# Nanobody recognition of a Paenibacillus acyl carrier protein

The target is acyl carrier protein from Paenibacillus.

Target sequence: MEIDERIKPCITGIFRHRIEVDEQTNLLKVGVDSINFIRIVVALEEEFDIEIMDAAVKLDNFTSLPRIRSLIAGYLEQRGAGNE

Starting nanobody, numbered sequentially along the chain: QVQLVESGGGSVQAGGSLRLSCAASGYSDRIKLGGWFRQAPGKEREGVAALLERSSFTYYADSVKGRFTVSLDNAKNTVYLQMNSLKPEDTALYYCAAQVRTSGKKYGRETDFYWGQGTQVTVSA

All structures and effects on binding described here are computed predictions, not laboratory measurements.

## 1. Leu33Tyr and Arg54Met

Binder Leu33 rests against target Ile38 and Val42. Binder Arg54 forms salt bridges with target Glu45, Glu51 and Asp54 and hydrogen-bonds to the Ile52 backbone.

Per the model, binding falls relative to the starting design, which remains the running best. No reliable pose emerges. Methionine cannot pair with carboxylates and tyrosine may crowd the hydrophobic patch, so either could be responsible.

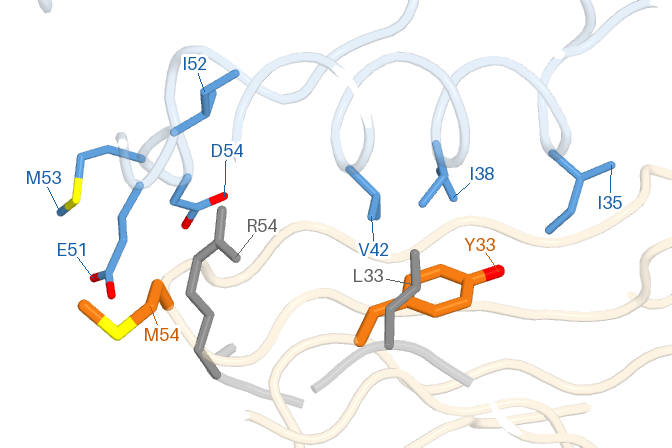
Arg54Met and Leu33Tyr near target Ile38, Val42, Glu51 and Asp54, with old side chains gray, new ones orange and target residues blue. Each close-up shows one of several predicted models, with close polar atoms joined by dashes; the text goes by what most predictions agree on, which may be fewer bonds.

## 2. Gln99Leu, Arg101Lys and Lys106Pro

In the binder's CDR3 loop, Gln99 grazes target Val42, while Arg101 and Lys106 have no steady partner.

According to the structural model, the mutations increase binding, and all are carried forward. Leu99 packs against target Val42, Pro106 brushes target Glu46, and Lys101 stays free. Binder Ala50 also gains contact with target Ile35. Matching valine with leucine instead of a polar amide plausibly helps, although its share is not isolated.

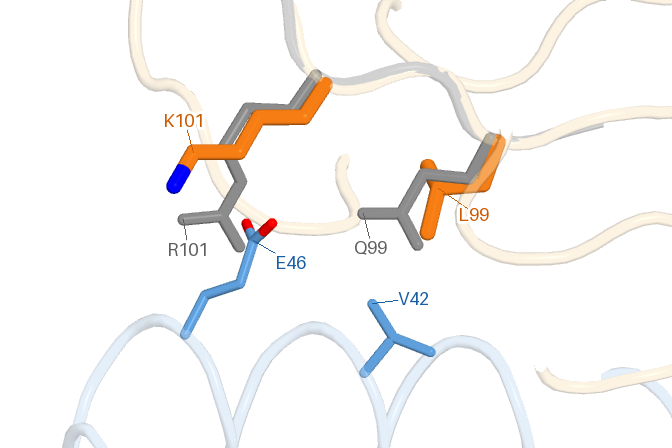
Gln99Leu and Arg101Lys near target Val42 and Glu46, with the earlier binder superimposed on the new pose.

## 3. Ser55Asn, Tyr107Gly and Phe113Leu

Binder Ser55 hydrogen-bonds to target Asp54, Phe113 lies against target Arg39, and Tyr107 makes no lasting contact.

The variant is predicted to bind more loosely than the running best and is dropped. The model cannot place it with confidence, so the contacts offer no explanation.

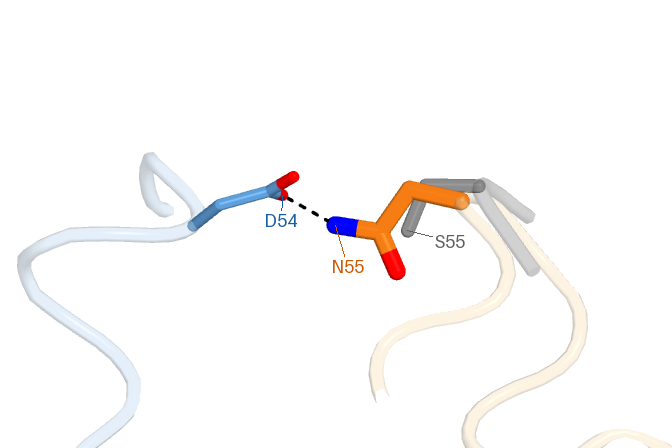
Ser55Asn beside target Asp54.

## 4. Leu33Arg, Gly108Lys and Arg109Ile

Binder Leu33 covers target Ile38, Arg39 and Val42. Gly108 skims target Ile14, Arg39 and Ala43, and Arg109 lightly touches target Gly13 and Arg39.

Introduced together, these mutations severely compromise predicted affinity and are discarded. No dependable pose is found. Positive charges at binder positions 33 and 108 might repel target Arg39, and burying arginine among hydrophobic side chains is probably costly.

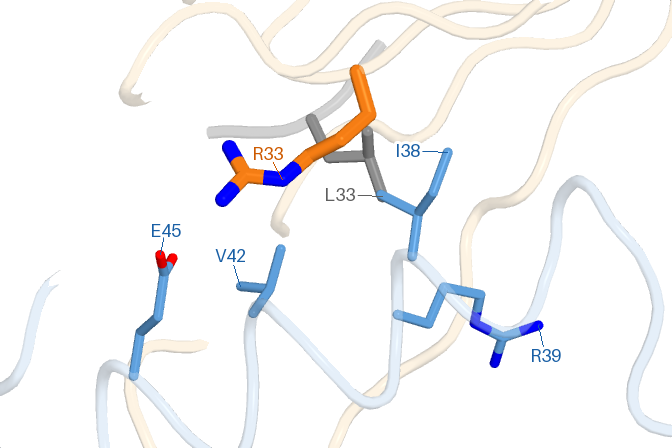
Leu33Arg with target Ile38, Arg39, Val42 and Glu45.

## 5. Arg30Gly, Gly34Tyr and Gly108Ala

Binder Arg30 and Gly34, in CDR1, have no steady target contact. Gly108 only just reaches target Ile14, Arg39 and Ala43.

The combination is predicted to strengthen binding and becomes the running best. Ala108 nestles against target Arg39 and Ala43, and its backbone hydrogen-bonds to that arginine. Binder Tyr59, Lys105 and Pro106 gain contacts with target Phe37, Glu47 and Pro9, respectively, while Ala50 leaves target Ile35. The added methyl may seat CDR3 more snugly, though Gly30 and Tyr34, still without partners, could act indirectly.

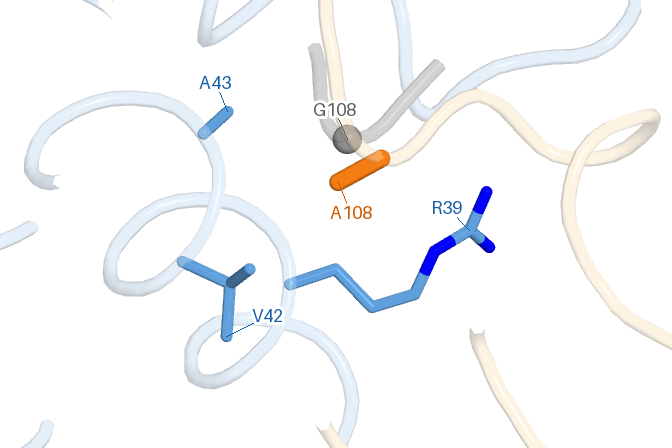
Gly108Ala with target Arg39, Val42 and Ala43.

## 6. Leu33Ile, Ala108Ile and Arg109Pro

Binder Leu33 contacts target Ile38 and Val42, Ala108 engages target Arg39 and Ala43, and Arg109 lies against target Gly13.

Modelled binding drops sharply, and the running best stands. Ile33 and Pro109 keep their predecessors' partners, but Ile108 loses its packing and hydrogen bond, merely grazing target Gly13. Binder Tyr107 also leaves target Glu46. Isoleucine is probably too bulky at 108, although proline could also distort the loop.

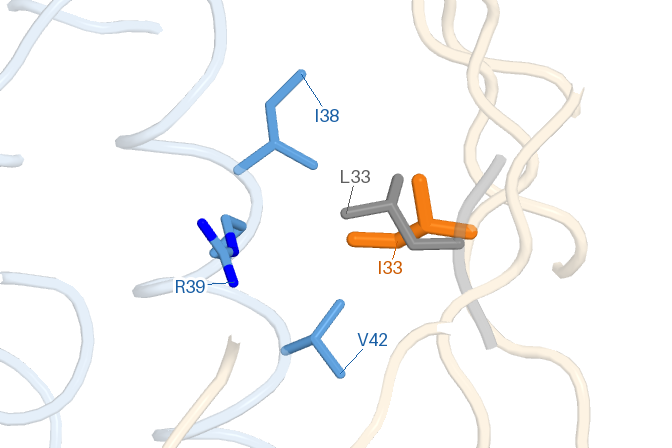
Leu33Ile with target Ile38, Arg39 and Val42.

## 7. Lys32Arg, Ser55Trp and Leu99Gly

Binder Lys32 and Leu99 both press on target Val42. Lys32 also pairs with target Glu46, and Ser55 hydrogen-bonds to target Asp54.

According to the model, binding decreases greatly, and the variant is rejected. Its pose is uncertain. Glycine removes a hydrophobic side chain and tryptophan puts a large ring in a polar site, both plausible penalties.

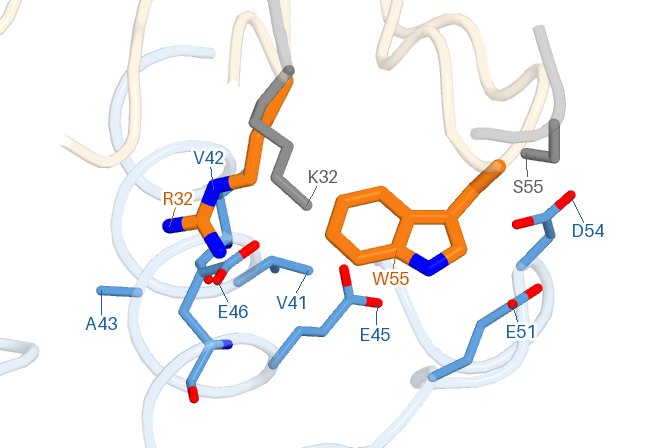
Ser55Trp and Lys32Arg, superimposed on the earlier design's pose, near target Val42, Glu46 and Asp54.

## 8. Ala50Ile and Arg54Tyr

In CDR2, binder Ala50 touches target Ile38. Arg54 engages target Glu45, Glu51, Asp54 and the Ile52 backbone.

This binder is expected to be far looser than the running best and is set aside. No convincing pose results. Tyrosine, like methionine, lacks the charge that this acidic cluster seems to favor, and crowding by Ile50 may add to the loss.

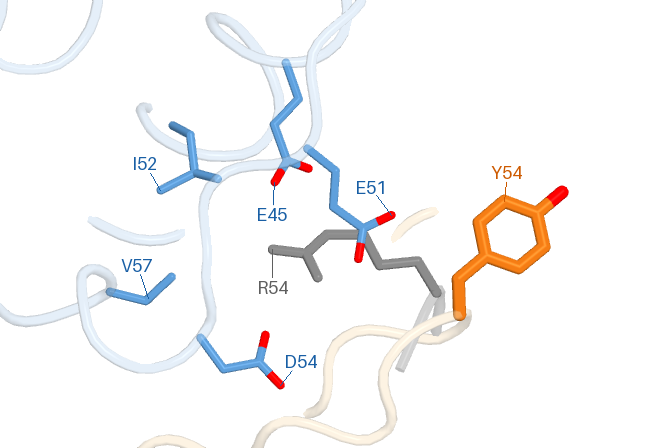
Arg54Tyr, superimposed on the earlier design's pose, near target Glu45, Glu51, Ile52 and Asp54.

## 9. Ser55Asn and Phe113Leu

Two mutations from variant 3 return, at the binder's hydrogen bond to target Asp54 (Ser55) and its contact with target Arg39 (Phe113).

The pair improves predicted affinity and is kept. Asn55 and Leu113 preserve those interactions, and binder Tyr59 loses target Ser34, so the contacts do not explain the gain. The contrast with variant 3 could reflect either the retained Tyr107 or the mutations adopted since.

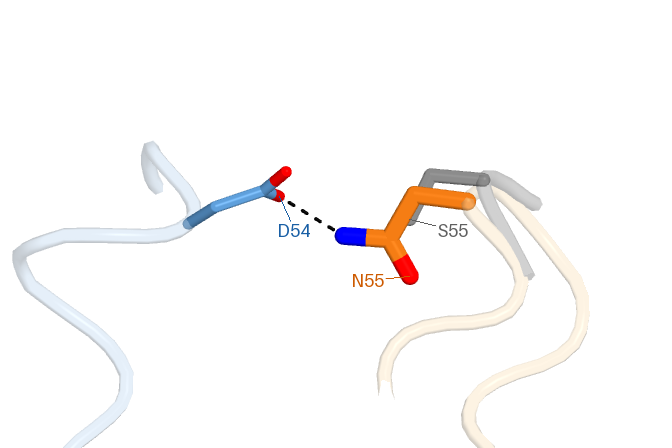
Ser55Asn next to target Asp54.

## 10. Arg54Ser and Leu99Phe

Binder Arg54 bridges target Glu45 and Glu51 and bonds to the Ile52 backbone. Leu99 sits against target Val42.

The mutations are predicted to weaken binding greatly and are not retained. The variant has no well-defined pose. Short, neutral serine cannot replace the salt bridges, and a rigid phenyl ring may fit poorly at 99.

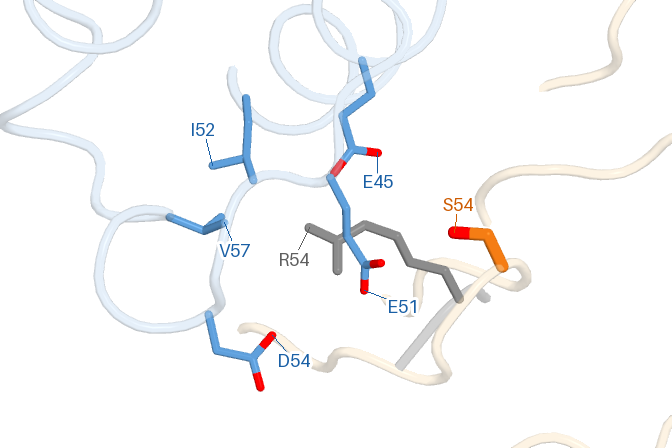
Arg54Ser with target Glu45, Glu51, Ile52 and Asp54.

## 11. Tyr59Lys and Thr111Leu

Binder Tyr59, in CDR2, leans on target Phe37 and Ile38. Thr111, in CDR3, has no stable partner.

Per the model, binding rises, making this the running best. Lys59 lies along target Ile38 and hydrogen-bonds to the Val57 backbone. Leu111 covers target Val42 and Ala43, and Leu99 reaches target Arg39. This added hydrophobic burial may outweigh what is lost: binder Lys105's salt bridge to target Glu47, and the packing of Arg54 and Pro106 against target Glu45 and Pro9. Neither mutation is tested alone.

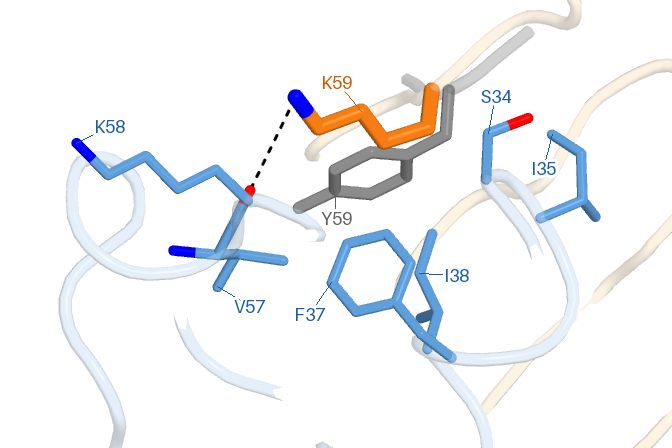
Tyr59Lys with target Phe37, Ile38 and Val57.

## 12. Glu53Thr and Lys59Tyr

Binder Glu53 makes no steady target contact, while Lys59 meets target Ile38 and the Val57 backbone.

The structural model indicates decreased binding, so both residues stay as they were. Thr53 remains unengaged, and Tyr59 contacts target Phe37, Ile38, Lys58 and the Leu59 backbone. Binder Phe37 gains target Ile35, and Arg54 adds contacts with target Glu45 and Asp54. These additions leave the decline unexplained.

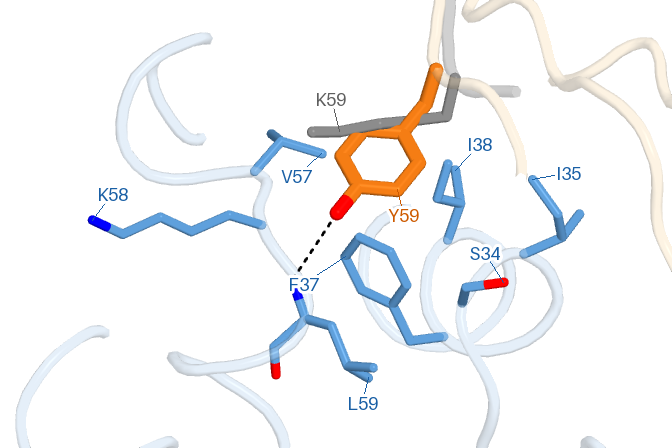
Lys59Tyr with target Phe37, Ile38, Lys58 and Leu59.

## 13. Lys59Tyr and Tyr107Gly

Binder Lys59 again starts against target Ile38 and Val57, and Tyr107 brushes target Glu47.

Predicted binding is on par with the running best, which is retained. Tyr59 packs against target Ile38 and Val57, and Gly107 forms a backbone-to-backbone hydrogen bond with target Glu46. Binder Arg54 and Asn55 gain contacts in the acidic cluster, while Leu52 and Phe57 lose target Ile38 and Val57, respectively. Gains and losses may cancel.

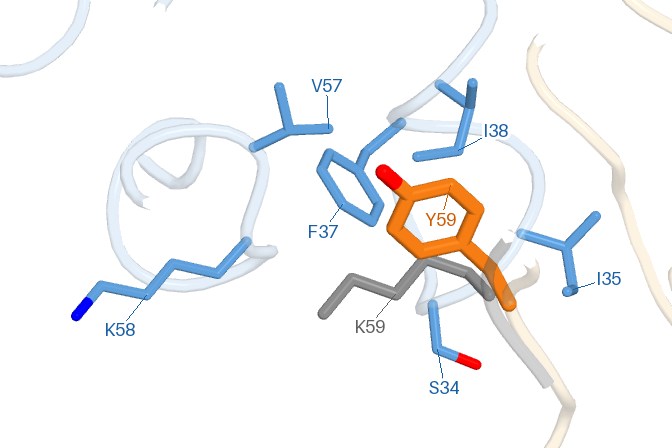
Lys59Tyr with target Phe37, Ile38 and Val57.

## 14. Lys32Arg, Leu99Glu and Arg109Gly

Binder Lys32 engages target Val42 and Glu46, Leu99 rests on target Arg39 and Val42, and Arg109 grazes target Pro9.

Computed affinity is severely compromised, and the variant is discarded. Arg32 keeps both partners, while Gly109 has none. Glu99 forms a salt bridge with target Arg39, which also gains contacts from binder Leu111 and Leu113. However, positions 99 and 111 both leave target Val42, and Lys101 loses its salt bridge to target Glu46. The new ion pair probably cannot repay the lost hydrophobic packing, though glycine may also loosen the loop.

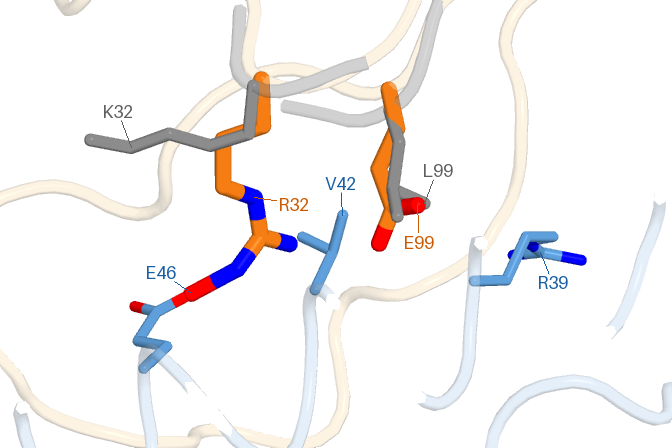
Lys32Arg and Leu99Glu with target Arg39, Val42 and Glu46.

## 15. Ser56Gly, Lys59Tyr and Tyr107Gly

Binder Ser56 has no steady partner, Lys59 meets target Ile38 and Val57, and Tyr107 skims target Glu47.

Binding is predicted to stay about the same, and the running best holds. The contact changes repeat those of variant 13, with Gly56 unengaged, suggesting that the serine side chain matters little here.

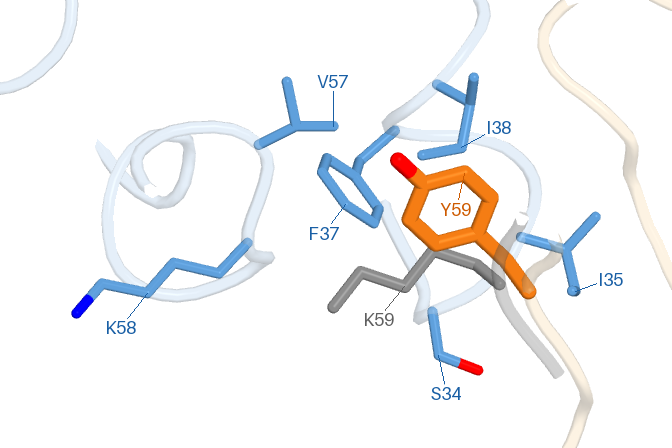
Lys59Tyr near target Phe37, Ile38 and Val57.

## 16. Phe57Ile, Leu99Phe and Leu111Tyr

Binder Phe57 lies on target Asp54 and Val57, Leu99 on target Arg39 and Val42, and Leu111 on target Val42 and Ala43.

Modelled binding falls steeply, and the mutations are rejected. Ile57 keeps its partners, but Phe99 retains only target Arg39, and Tyr111 shifts to target Glu46. Binder Leu52 loses target Ile38, although Arg54, Lys59 and Lys101 gain packing. As in variant 14, withdrawal from target Val42 is a likely cause.

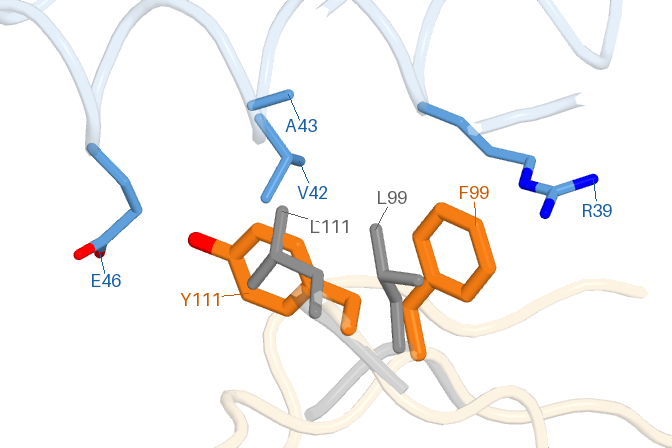
Leu111Tyr and Leu99Phe with target Arg39, Val42, Ala43 and Glu46.

## What the target wants from a binder

The overall best is variant 11, predicted to bind far better than the start. It carries Arg30Gly, Gly34Tyr, Ser55Asn, Tyr59Lys, Gln99Leu, Arg101Lys, Lys106Pro, Gly108Ala, Thr111Leu and Phe113Leu, and its interface is modelled with confidence.

Final sequence: QVQLVESGGGSVQAGGSLRLSCAASGYSDGIKLYGWFRQAPGKEREGVAALLERNSFTKYADSVKGRFTVSLDNAKNTVYLQMNSLKPEDTALYYCAALVKTSGKPYARELDLYWGQGTQVTVSA

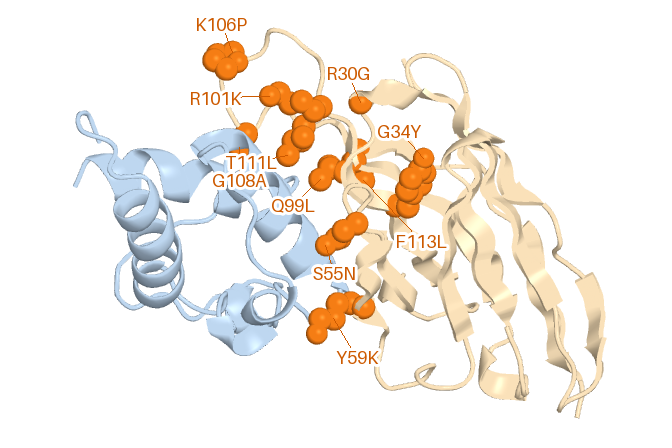
The final complex, with the target pale blue, the binder pale orange and side chains that differ from the start as orange spheres.

The predictions favor aliphatic cover for the target's helical patch of Ile38, Arg39, Val42 and Ala43. The binder supplies this with leucines at 33, 52, 99 and 111 and a small alanine at 108.

Around that core, they favor positive charges and hydrogen-bond donors: binder Arg54 for target Glu45 and Glu51, Lys32 and Lys101 for target Glu46, and Asn55 for target Asp54. Binder Phe57 and Lys59 engage target Val57, although tyrosine at 59 serves comparably alongside Gly107.

The changes to avoid, all inferred from combined mutations, are neutral replacements for binder Arg54, tyrosine or arginine at 33, bulk at 55 or 108, and substitutions at 99 or 111 that give up target Val42.